Designing a minibinder against the thioesterase THEM4

The target was the acyl-coenzyme A thioesterase THEM4 from Selenomonadales.

Target sequence: MCFACGKHNPIGLKLEFHEEQDTYRTTFTAGPEHQGYDGIVHGGIVSTLLDEVMARYLYAKGHNAVTARLDVRFKKPTPIGEPLFITGKITGQRGNMVELNGTIELADGTVTAQAKATVAVLED

Starting binder sequence: RVYTVDVRVEDYDGNVYEFSVERRPNYALVFYPYYEDGDYYFVAASYNDYGEYYYSYYRRRRH

Folding the sequences together gives this model.
Amino acid sequence: MCFACGKHNPIGLKLEFHEEQDTYRTTFTAGPEHQGYDGIVHGGIVSTLLDEVMARYLYAKGHNAVTARLDVRFKKPTPIGEPLFITGKITGQRGNMVELNGTIELADGTVTAQAKATVAVLED
Amino acid sequence: RVYTVDVRVEDYDGNVYEFSVERRPNYALVFYPYYEDGDYYFVAASYNDYGEYYYSYYRRRRH
């Protein structure tokens, strides 16, 4: 099964988002199909989850939004098979440019990855 | 209209990977791994709420 073929769309991550105050959260449990090596979620999927929760947050608020920059730092390997808690939060805004932070945590509070995003809000 | 997204990734060993992807406004950006011939690539896709998406392929470079 080829990830790049599009026949089994990996967007089927089935992310359900909800907002609580200034944060936007989702949960995700990765399977073997998302691993890179030895029970560890591939870094590209981790980065995608962080971008999704940050960009989706602005979209949920009704903005047309496009990510201009995405910086991701991996702090620890992210395991498959357990719930991940992905949080996005707005940290600043200048004109149409919004700064956000994102995190991925395990149930025990361990942070496995962090991100910073700069997102341009476009108006019709 | 298509925009360029600059991406920087630092892994837990301190290796840095930089690449740029193109995406459309309001499309979510999704990366997923693509493994072929002993190497990893990233496939970047943009999609909207109706499941429409566009593909780009990127080779991960280790420096």

Every structure and every verdict on binding here came from computation, and nothing was measured.

The first step put R8Q, Y32M and Y40E into the binder, and predicted binding was unchanged. Position 8, on the first strand, kept its backbone hydrogen bonds to target L70 and V72, which do not require arginine. M32 lay against target H42 instead of F3, while E40 gave up the tyrosine's contact with that histidine. The starting design stayed in place.

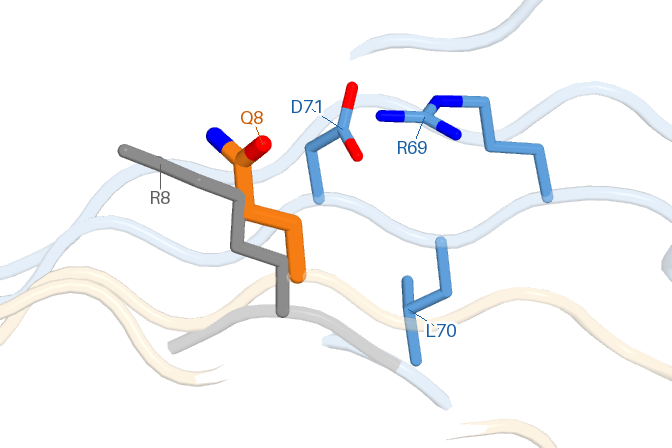
R8Q beside target R69, L70 and D71, with the old side chain in gray, the new one in orange and the target's residues in blue. Each close-up shows one of several predicted models, with close polar atoms joined by dashes; the discussion ignores those that don't recur across predictions.

Next came V43S and Y55E, which were predicted to be tolerated. Binder position 43 had no steady contact in either form, and Y55 had only grazed target C5, so there was apparently little to lose. Neither was kept.

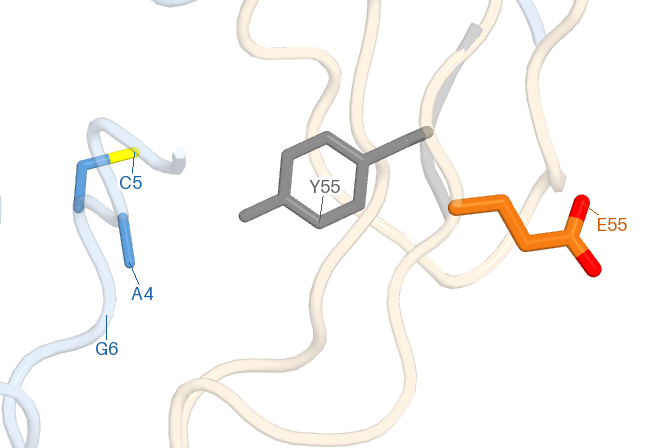
Y55E near target A4, C5 and G6.

With N26G and F31A, predicted binding was again about the same. Binder loop position 26 remained at the fringe of the interface. On the third strand, F31 had rested against target S47 and made a backbone hydrogen bond to T48; alanine bonded to S47 instead. The ring seemed dispensable, but the pair was not carried forward.

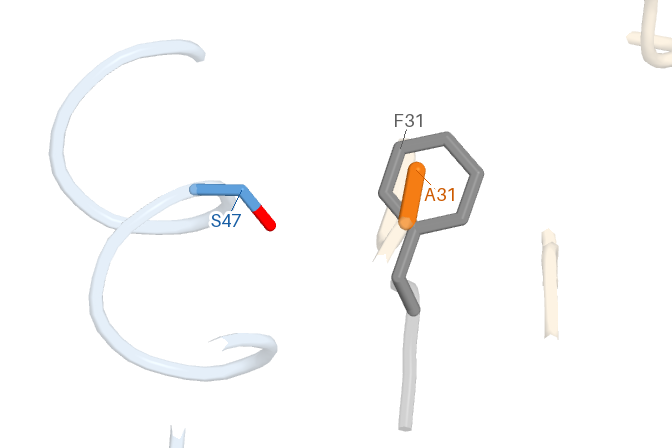
F31A at target S47, with the old binder laid onto the new pose.

The fourth step combined V5T, A28T and F42L, and predicted binding improved. Threonine is about the size of valine but carries a hydroxyl, and binder T5 kept the contact with target T67 while adding a hydrogen bond to its backbone. T28 formed hydrogen bonds to target E52 and R56, where alanine had hardly reached. L42 lost the ring's contacts with target H42, G43 and G44. The new polar bonds may have outweighed that loss, though no substitution was tested alone. This became the best design so far.

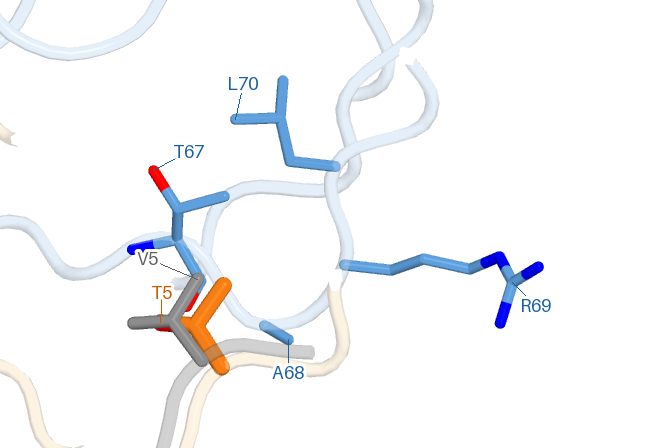
V5T alongside target T67, A68, R69 and L70.

D6S with Y12R was predicted to be damaging. The variant could not be placed on the target with confidence, so its contacts were unknown. Binder D6 had paired through its backbone with target A68 and L70, and Y12 had lain across target F74, K75, K76 and P77. Replacing that ring with a positive charge beside two lysines was a plausible cost. The pair was dropped.

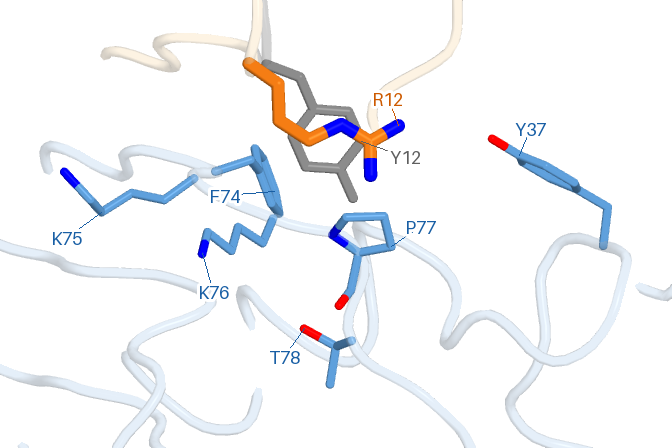
Y12R among target Y37, F74, K75, K76, P77 and T78.

T4S and L29H were also computed to be unfavorable, and gave no reliable pose. Binder T4 had only brushed the target, whereas the backbone of L29 had bonded to target T48 and D51 in a helix. A polar ring in place of leucine may have unsettled that part of the third strand. Both were left behind.

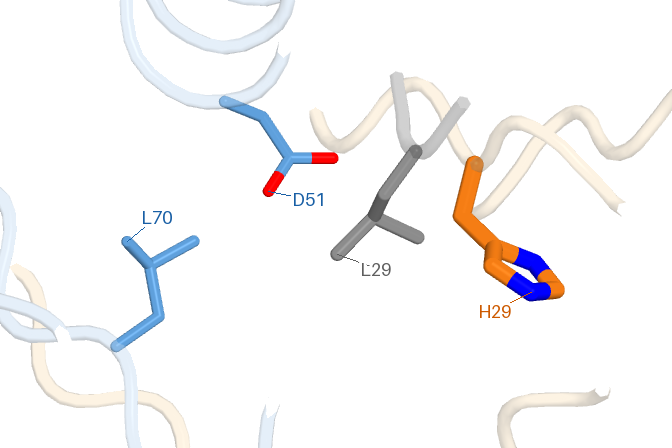
L29H near target D51 and L70.

Predicted binding was weaker with E10A, F31M and Y53N, again without a trustworthy complex. In the best design so far, E10 formed a salt bridge with target R73, which alanine cannot make. F31 sat against target S47, L70 and V72, and Y53 had no steady contact. The lost charge was one possible cause among the three substitutions, and none was kept.

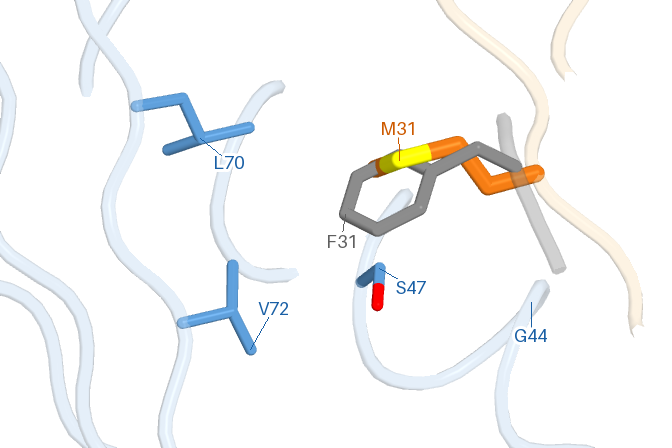
F31M beside target G44, S47, L70 and V72.

The eighth step, E10V with D11A, was expected to hurt. No convincing pose emerged. It removed neighboring acids from the end of the binder's first strand: the partner of target R73, and an aspartate that only skimmed target F74. Negative charge may suit this end, near target R73, K75 and K76. The acids stayed.

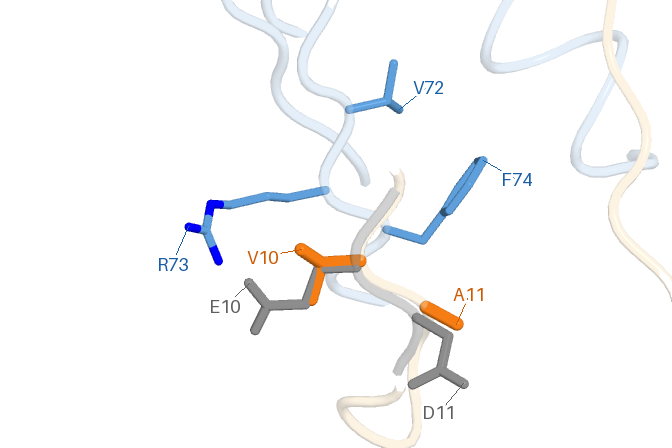
E10V and D11A opposite target V72, R73 and F74.

P25E and F31L reduced predicted binding and left the pose uncertain. Binder P25 had rested on target L122, and glutamate would bring charge to that nonpolar contact while freeing a loop that proline restrained. Since position 31 had already accepted alanine, the proline seemed the likelier loss, although a poor fit for leucine could not be excluded. The variant was discarded.

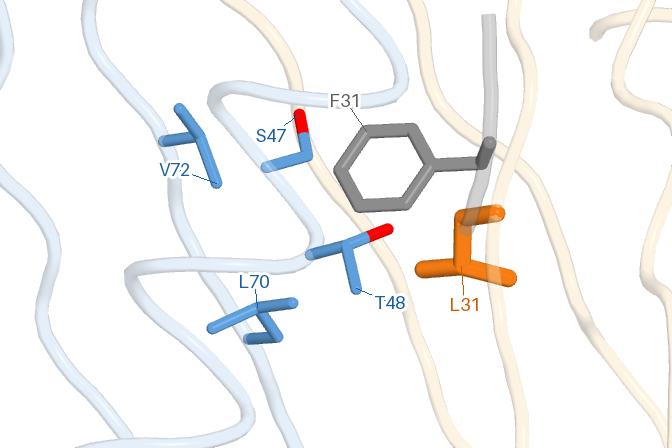
F31L near target S47, T48, L70 and V72.

D6E and R8N left predicted binding unchanged. Both binder positions held their backbone bonds along target A68, L70 and V72. N8 also bonded to target D71 and removed a positive charge from beside target R69, without a clear benefit. The strand pairing evidently allowed different polar side chains, and the best design so far stood.

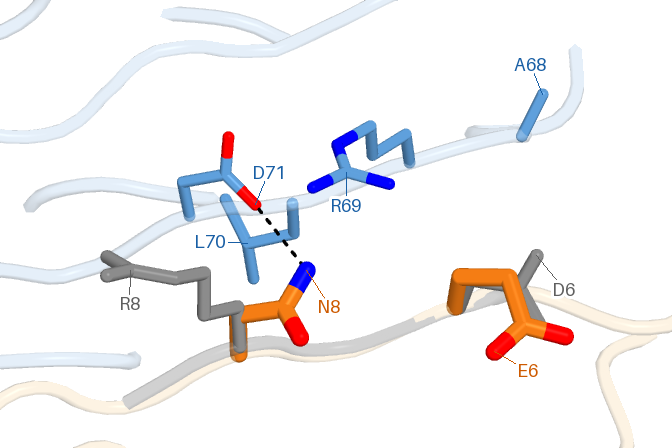
R8N and D6E along target A68, R69, L70 and D71.

The pairing of P25S with D49L was computed to be unfavorable, with no dependable placement. The binder again lost the proline that met target L122, and leucine could not replace the salt bridge from D49 to target R56. Either loss could have accounted for the result, and both original residues were retained.

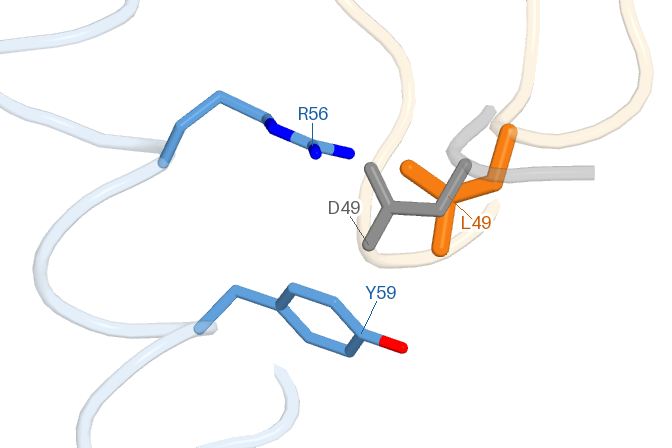
D49L near target R56 and Y59, with the variant laid onto the earlier design's pose.

The twelfth step introduced R23H and V30A, and predicted binding was much stronger. Binder R23, on the second strand, had formed a salt bridge with target D51, while histidine only brushed target V66 and T67. V30 had touched target G44 and T48, and alanine kept just G44. Elsewhere, binder T28 now met target D51, Y32 met G44, and Y47 bonded to T48, although E10 lost its bridge to target R73. Smaller side chains may have let the binder's sheet settle better against the helix. Both were carried forward in the new best design so far.

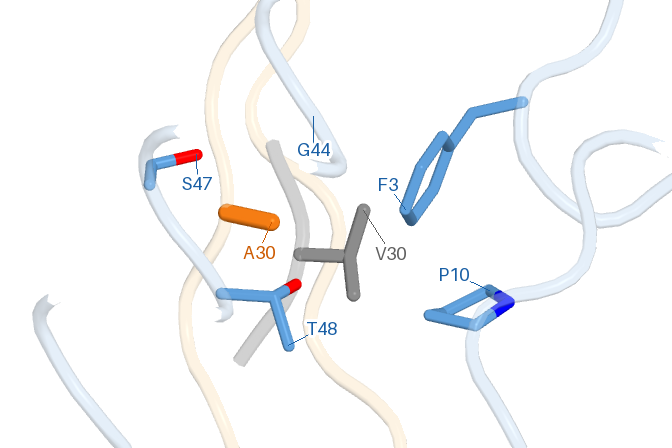
V30A among target F3, P10, G44, S47 and T48.

R8Y with E10V was predicted to be severely damaging. The backbone pairing survived, with Y8 lying on target R69 and D71 and V10 on target R73. However, the salt bridge that R8 made to target D71 in this design disappeared, as did contacts from binder positions 30 and 31 to target G44. Glutamine and asparagine had been tolerated at position 8, whereas every variant lacking E10 had fared worse. That cast suspicion on E10V, but E10 had no salt bridge to lose here, so the contacts did not fully explain the drop. Neither was kept.

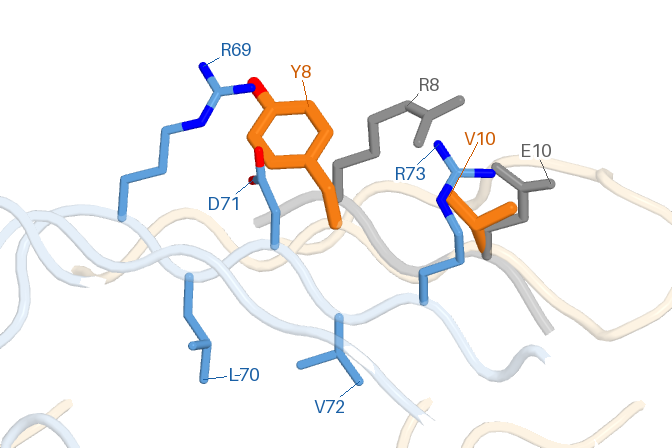
R8Y and E10V facing target R69, L70, D71, V72 and R73.

N26R, A45L and G51N together were predicted to be tolerated. Binder position 26 stayed against target Y59, and its backbone hydrogen bond moved there from target R56. L45 reached target F3 and A4, N51 stayed peripheral, and binder Y55 lost touch with target C2. The added contact brought no clear gain, and the trio was set aside.

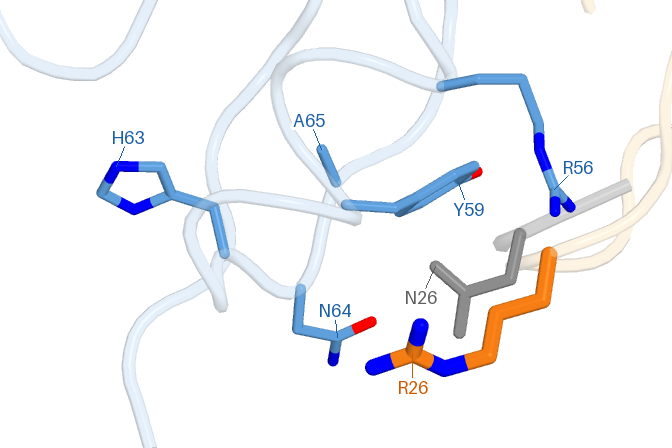
N26R near target R56, Y59, H63, N64 and A65.

Predicted binding was far weaker after A30F and Y53R. F30 still touched target G44, but binder Y32 lost target F3, Y47 lost its bond to target T48, and Y55 lost target C2. A large ring facing the helix probably displaced its neighbors, consistent with the earlier gain when this position shrank. R53 made no steady contact, and its share was unknown. Both were rejected.

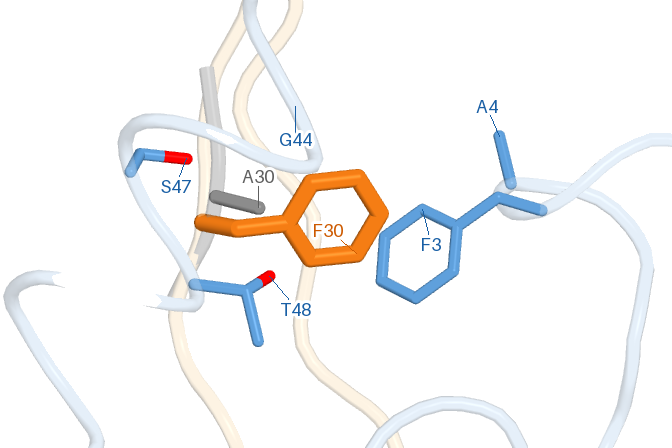
A30F among target F3, A4, G44, S47 and T48.

V9P and N26F were expected to hurt greatly, and produced no credible pose. Binder V9 had touched target F74 from between two residues that paired with the target's backbone, and proline would probably distort that strand. Position 26, beside target Y59, had accepted glycine and arginine, which made proline the stronger suspect without clearing phenylalanine. Neither was adopted.

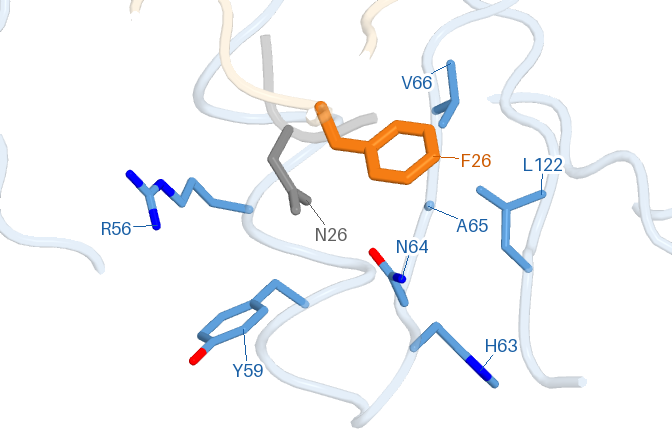
N26F near target R56, Y59, H63, N64, A65, V66 and L122.

The seventeenth step brought together F31A and Y55E, and was predicted to be advantageous. A31 kept the backbone bond to target S47 but gave up contacts with G44, L70 and V72. E55 only skimmed target M1 and C2, where tyrosine had engaged C2, F3 and A4. Meanwhile binder T5 gained contact with target A68, and E10 with R73. These contacts did not readily explain the improvement. Each substitution had appeared in a neutral step earlier, so their effect seemed to depend on the surrounding sequence. Both were kept.

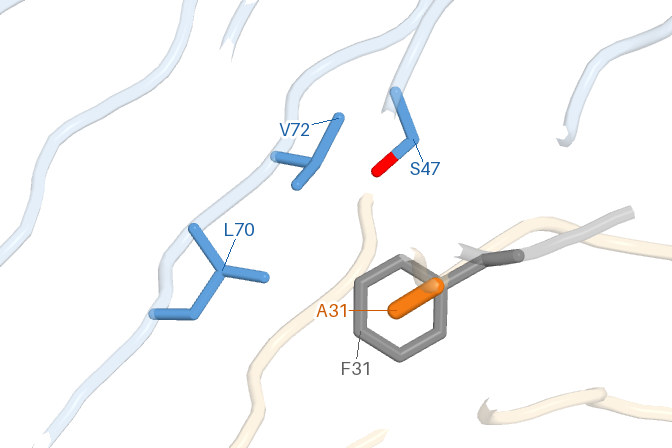
F31A beside target S47, L70 and V72.

This was the best design overall, with a confidently modelled interface and much stronger predicted binding than the start. It carried V5T, R23H, A28T, V30A, F31A, F42L and Y55E.

Final binder sequence: RVYTTDVRVEDYDGNVYEFSVEHRPNYTLAAYPYYEDGDYYLVAASYNDYGEYYESYYRRRRH

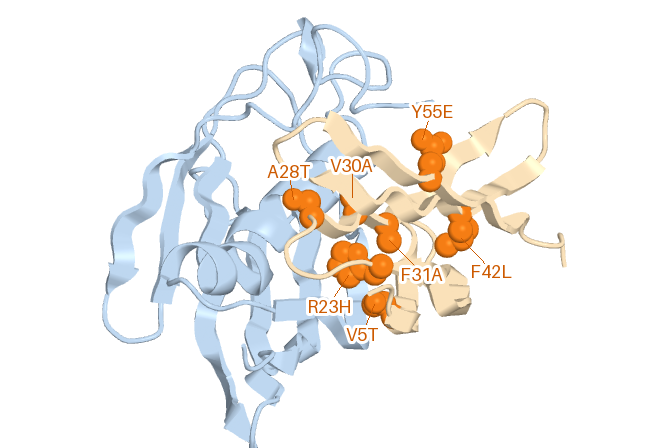
The final complex, with the target in pale blue, the binder in pale orange and the side chains that differ from the start as orange spheres.

The predictions favored a binder that paired a strand with target A68 through F74, using the backbone of binder positions 6, 8 and 10. Polar side chains suited 6 and 8, and glutamate was preferred at 10, opposite target R73. Threonine at 5 added a hydrogen bond to target T67, while V9 and Y12 covered target F74 and its adjoining loop.

Against the target helix spanning G44 to D51, the predictions favored modest size: threonine at binder position 28 and alanine at 30 and 31, with leucine retained at 29 and histidine at 23 nearby. Around these, binder P25 met target L122, Y32 met F3, Y47 bonded to T48, and D49 paired with R56. The changes to avoid were proline in the pairing strand, bulk at position 30, and the loss of E10, Y12, P25, L29 or D49. Because substitutions always came in groups, each of these preferences remained an inference.